# Binder mutations against a PqqD family protein

The target is a PqqD family protein from Cyclobacteriaceae.

Target sequence: MENKVYKVNEERVLFTQLDDEGVLFDIENNQYLNLNPTFCSIFNYLQEGMDLSGVKEKLMQEYEVDEQTCESQLTKTVAMLLEKGYIHEGDTEQG

Starting binder: GPNLFGNYEDGIQEVRVDLEKAKEFKKRLEKGEKFPSISELKYALFQVIGYKVEKEKESKNVRELAKKYLEELKETIKKAKQ

Backbone model:
Amino acid sequence: MENKVYKVNEERVLFTQLDDEGVLFDIENNQYLNLNPTFCSIFNYLQEGMDLSGVKEKLMQEYEVDEQTCESQLTKTVAMLLEKGYIHEGDTEQG
Amino acid sequence: GPNLFGNYEDGIQEVRVDLEKAKEFKKRLEKGEKFPSISELKYALFQVIGYKVEKEKESKNVRELAKKYLEELKETIKKAKQ
Repeated sequence: MENKVYKVNEERVLFTQLDDEGVLFDIENNQYLNLNPTFCSIFNYLQEGMDLSGVKEKLMQEYEVDEQTCESQLTKTVAMLLEKGYIHEGDTEQG
Repeated sequence: GPNLFGNYEDGIQEVRVDLEKAKEFKKRLEKGEKFPSISELKYALFQVIGYKVEKEKESKNVRELAKKYLEELKETIKKAKQ
């Protein structure tokens, strides 16, 4: 996994949680994504500035999933969020 | 095999705002109609919020308004669960 970080596009999307599930409201397109708890965890980790390798490690601690499946599904999730414009690549972490 | 997203098939469910349905839901909510489930109430509230946001789409304050509406939705859902 790359050490990329992402930033939420706060001009396009609002994230809120209802218990352990969540909602992304796409203001520009006036549509909603209902999010299950796993997706909320991913989104929260990204929003906190965690890089993808860190997110993968957290998910493997929280769920019964092998590394290859976790990486594939996390990559697909990030690609979808990028395609929708809900996140963008942040600055590479540099000291 | 194992899957991160077991309960929403892909972890998300897309819901589009239907402005005609939103108008109907707005009238039902204003009349105080009860909804048959929390899920239907939540869907109706999403539709009404989308209708209000559409009317304010060109406003520089639309993001703050949407935040306010979503917080009101959360409170309404919490009350309905009690």

All structures and binding outcomes described here are computed predictions, not measurements.

1. Predicted binding under Y8→I/F46→L is improved over the starting binder. The binder's loop residue Y8 only grazes target N36, whereas isoleucine settles against target T38, F39, Q73 and T77 and makes a backbone hydrogen bond to Q73. In binder helix 2, L46 keeps target V23 but gives up Y32. The new loop packing is the likelier source of the gain, though neither mutation is tested alone. This candidate becomes the parent.

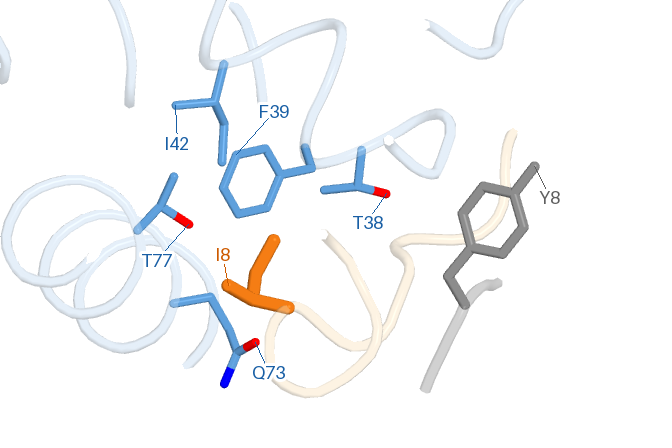
Y8→I beside target T38, F39, Q73 and T77, with the old binder laid onto the new pose, the old side chain gray, the new orange and target residues blue. Throughout, dashed lines are the polar contacts of just the one model drawn; the description keeps to bonds found in a majority of the models.

2. Were the binder to take on G11→D/L46→Q, the expected result would be essentially unchanged binding. The loop aspartate trades glycine's backbone pairing with target N36 for another hydrogen bond to that residue. The glutamine leaves target V23 for Y32 and N34. These exchanges may balance out, and the parent stays.

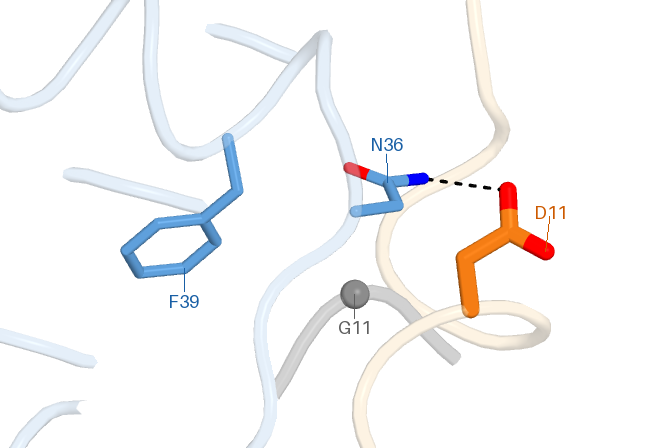
G11→D with target N36 and F39.

3. The E14→Y mutation spares predicted affinity. On the binder's strand, glutamate lies against target Q31 and L33, while tyrosine lies against L33 and K84. The ring seems only to swap one neighbour for another, and it is not kept.

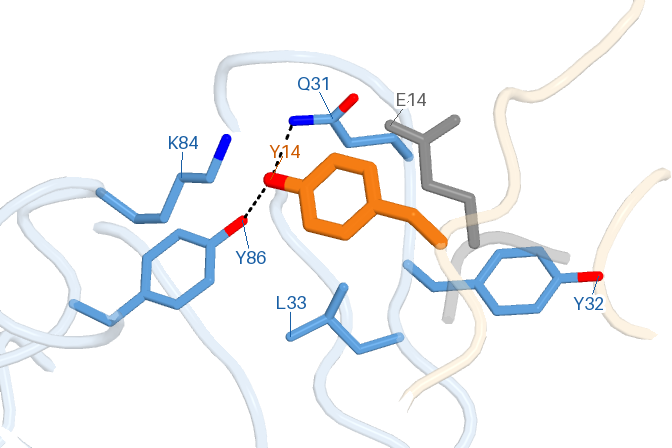
E14→Y with target Q31, L33 and K84.

4. Introduced into the parent, Y69→F/K81→A produces no net change in modelled binding. Both positions are in binder helix 3. Y69 only brushes target Y32, K81 forms a salt bridge with target D19, and neither replacement holds a steady contact. The salt bridge therefore looks dispensable, but the parent is retained.

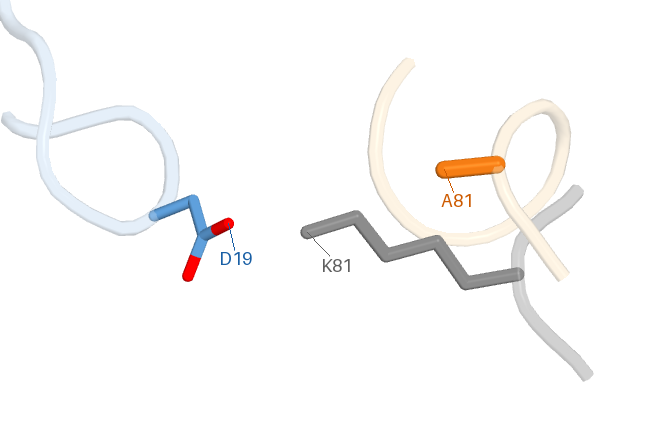
K81→A with target D19.

5. Computed binding under E14→Q is preserved. Glutamine keeps the strand's packing against target Q31 and L33 and adds hydrogen bonds to Q31 and K84. Such bonds may do little more than replace bonds to water. The parent keeps E14.

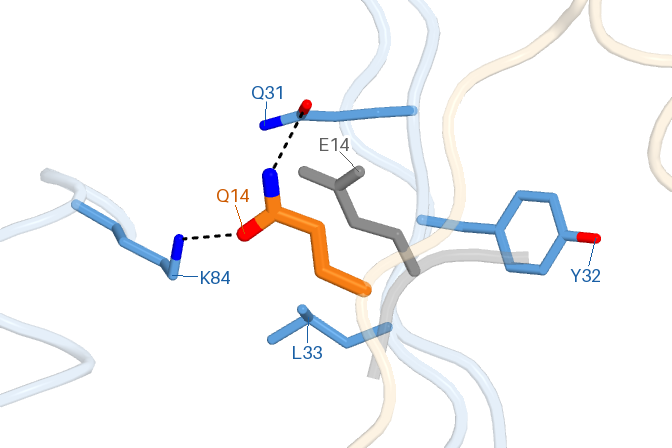
E14→Q with target Q31, L33 and K84.

6. Were the binder to take on I12→Y, the predicted result would be better binding. This strand isoleucine meets a hydrophobic patch of target L33, L35, F39 and M80, and tyrosine retains all but L35. The binder's N-terminal loop also shifts: L4 gains target L59 and Q73, while binder N3 and F5 shed contacts. An aromatic ring may cover the phenylalanine and methionine surface better, although the contacts alone do not establish that. This candidate is the new parent.

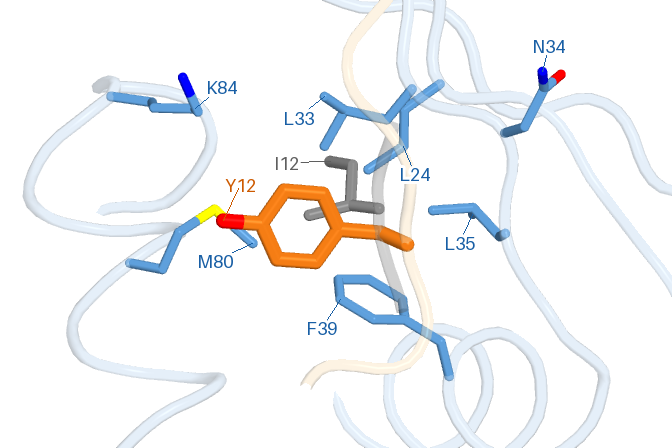
I12→Y with target L33, L35, F39 and M80.

7. The P2→K/V17→N pair compromises predicted affinity and is set aside. Binder V17, just past the strand, pairs its backbone with target N30 and rests against Y32. Asparagine adds hydrogen bonds to N30 but loses the aromatic neighbour. Near the binder's N-terminus, lysine extends proline's contact with target E64 across M60 to E64, and binder L4 releases target L59 and Q73. Lost nonpolar packing at position 17 is a plausible cause, but the mutations are not separated.

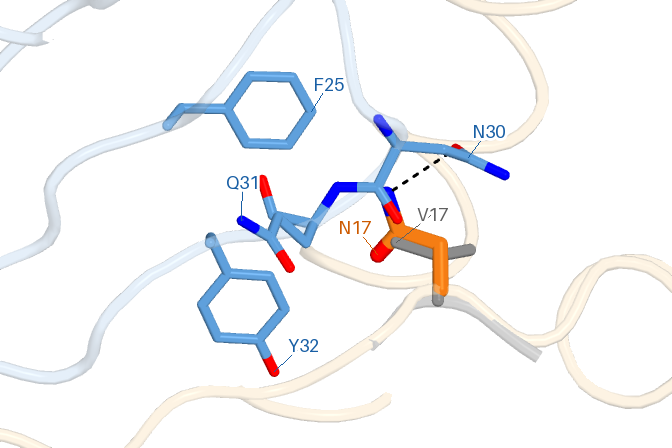
V17→N with target F25, N30 and Y32.

8. Introduced into the parent, E9→K leaves expected binding about where it was. The loop glutamate hardly reaches target Q73, and lysine finds no lasting partner. Charge seems to matter little here, and the mutation is not carried forward.

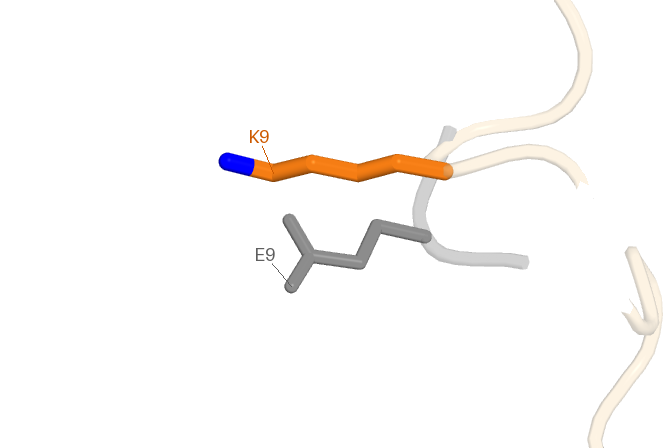
E9→K, with no target residue close enough to draw.

9. Modelled binding under V17→K/K67→T is impaired, so the parent stands. K17 keeps the backbone pairing with target N30, reaches F25 and Q31, and hydrogen-bonds to the backbones of D26 and N29, but it loses Y32. Binder L4 again lets go of target L59 and Q73. In helix 3, position 67 only skims target L14 with either side chain, which points suspicion toward the loss of valine.

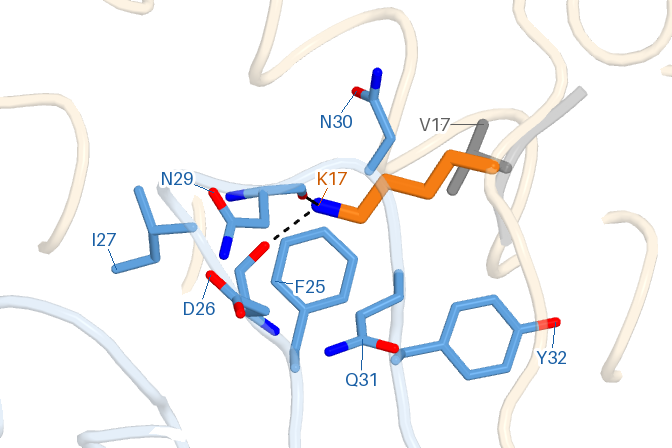
V17→K with target F25, D26, N29, N30 and Y32.

10. Were the binder to take on N3→L/Q13→R, predicted binding would stay much the same. In the loop, leucine replaces asparagine's glancing contacts with packing against target Y63. On the strand, arginine loses glutamine's side-chain hydrogen bond to target N34 but keeps the backbone pairing, which may be the part that matters. Neither mutation is adopted.

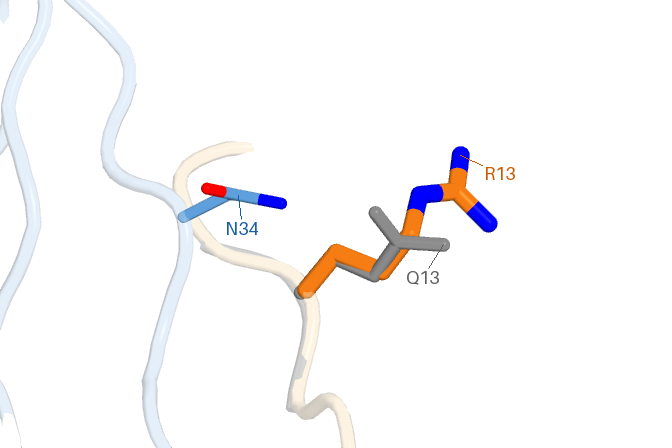
Q13→R with target N34.

11. The E9→Q/G11→L pair spares computed affinity. Q9 loses a faint contact with target Q73, while L11 keeps glycine's backbone bond to target N36 and adds packing against T38 and F39. Binder L4 loses target L59 and Q73, perhaps offsetting that addition, so this loop shift does not always come with a penalty. The parent is unchanged.

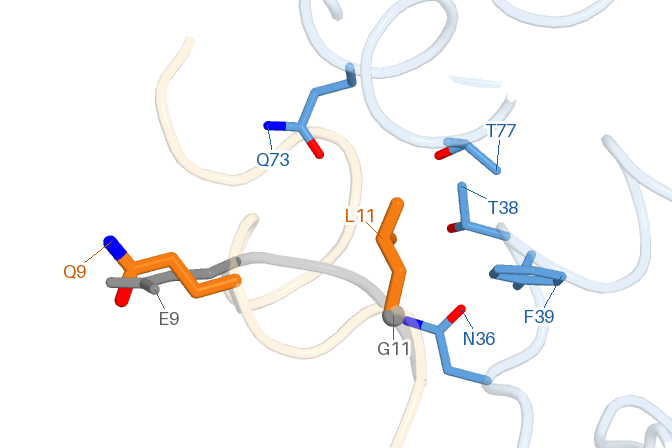
G11→L and E9→Q with target N36, T38, F39 and Q73.

12. Introduced into the parent, G11→Y/L46→W produces a loss in predicted binding and is dropped. Y11 keeps the bond to target N36 and adds T38, F39 and Q73. W46 adds target T16 to V23 and Y32, both of which leucine touches in this parent. Binder L4 loses contacts as F5 gains others. Two large rings may crowd the interface, but the contacts do not show which mutation is responsible.

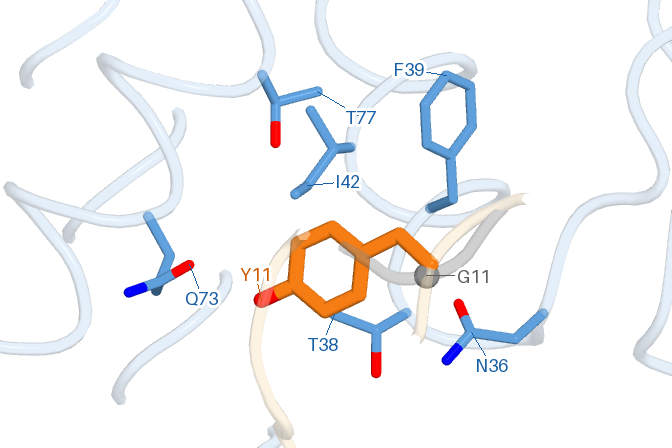
G11→Y with target N36, T38, F39 and Q73.

13. Expected binding under I49→L is preserved. Either side chain in helix 2 rests against target F25, which apparently accepts both aliphatic shapes. New contacts from binder V17 to target F25 and from binder I77 to target L18 bring no evident benefit, and I49 stays.

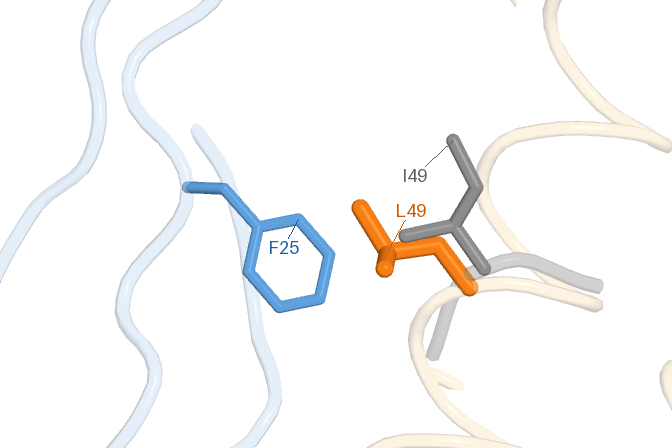
I49→L with target F25.

14. Were the binder to take on P2→K/V17→W, the modelled result would be weaker binding. Lysine loosens proline's contact with target E64. Tryptophan holds target N30 but loses Y32, and binder E14 parts from target Q31. All three replacements for V17 thus forfeit Y32, suggesting that the site needs a compact side chain as well as a nonpolar one, though each comes with a second mutation. The parent is kept.

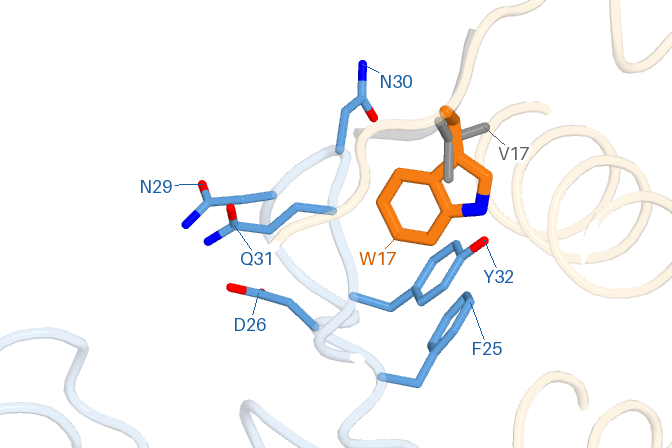
V17→W with target F25, N30, Q31 and Y32.

15. The Q13→A/A66→L pair leaves predicted affinity intact. A13 keeps only the backbone pairing with target N34, again suggesting that glutamine's side chain is optional. In helix 3, A66 scarcely meets target L14, whereas leucine reaches L14, F25 and I27. Binder V53 and R63 lose target F25 and I27, respectively, so the packing may simply be redistributed. The pair is not retained.

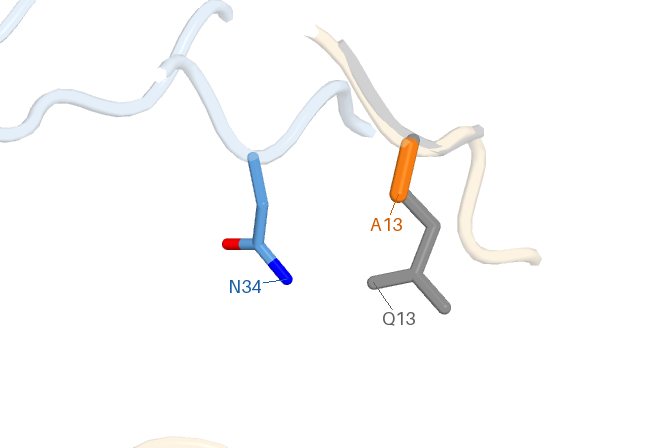
Q13→A with target N34.

16. Introduced into the parent, P2→Y produces no net change in computed binding and is not taken up. Proline lies against target E64, while tyrosine has no stable partner. That contact appears expendable, which indirectly implicates position 17 in candidates 7 and 14.

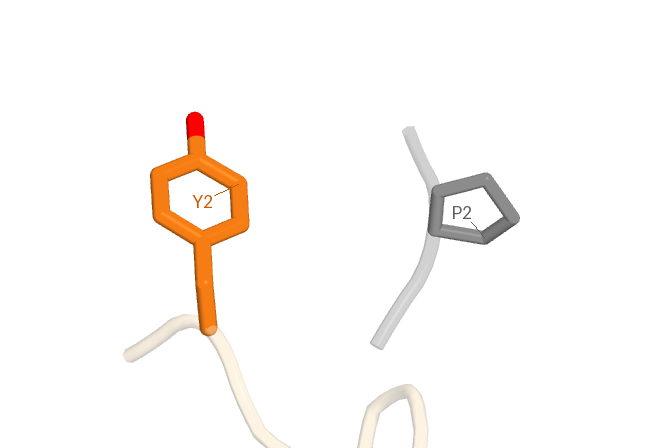
P2→Y, with the old binder laid onto the new pose and no target residue close enough to draw.

The best design is candidate 6, which carries Y8→I/I12→Y/F46→L. Its interface is confidently modelled, and its predicted binding is far better than the starting binder's.

Final sequence: GPNLFGNIEDGYQEVRVDLEKAKEFKKRLEKGEKFPSISELKYALLQVIGYKVEKEKESKNVRELAKKYLEELKETIKKAKQ

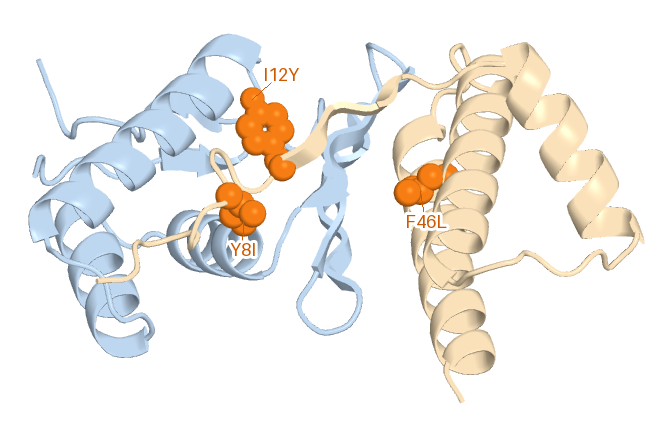
The final complex, with the target pale blue, the binder pale orange and side chains that differ from the start as orange spheres.

The predictions favor a binder whose backbone at positions 11, 13, 15 and 17 pairs with target N36, N34, Y32 and N30, with hydrophobic packing alongside. They prefer tyrosine to isoleucine at binder position 12, against target L33, F39 and M80. They also favor aliphatic I8 and L46, introduced together, facing target T38 and F39 and target V23, respectively. Compact, nonpolar V17 appears to suit target Y32. Binder L4 and F5 add cover around target T38, while the binder's helices lay aliphatic side chains over target L14, L18, F25 and I27.

Binder positions 2, 3, 9, 13, 14, 49, 66, 69 and 81 each accept a substitution with little predicted effect, and extra polar contacts offer no clear gain. The changes to avoid, as far as paired mutations can show, are polar, charged or bulky residues at binder position 17, and large aromatics at 11 and 46 together.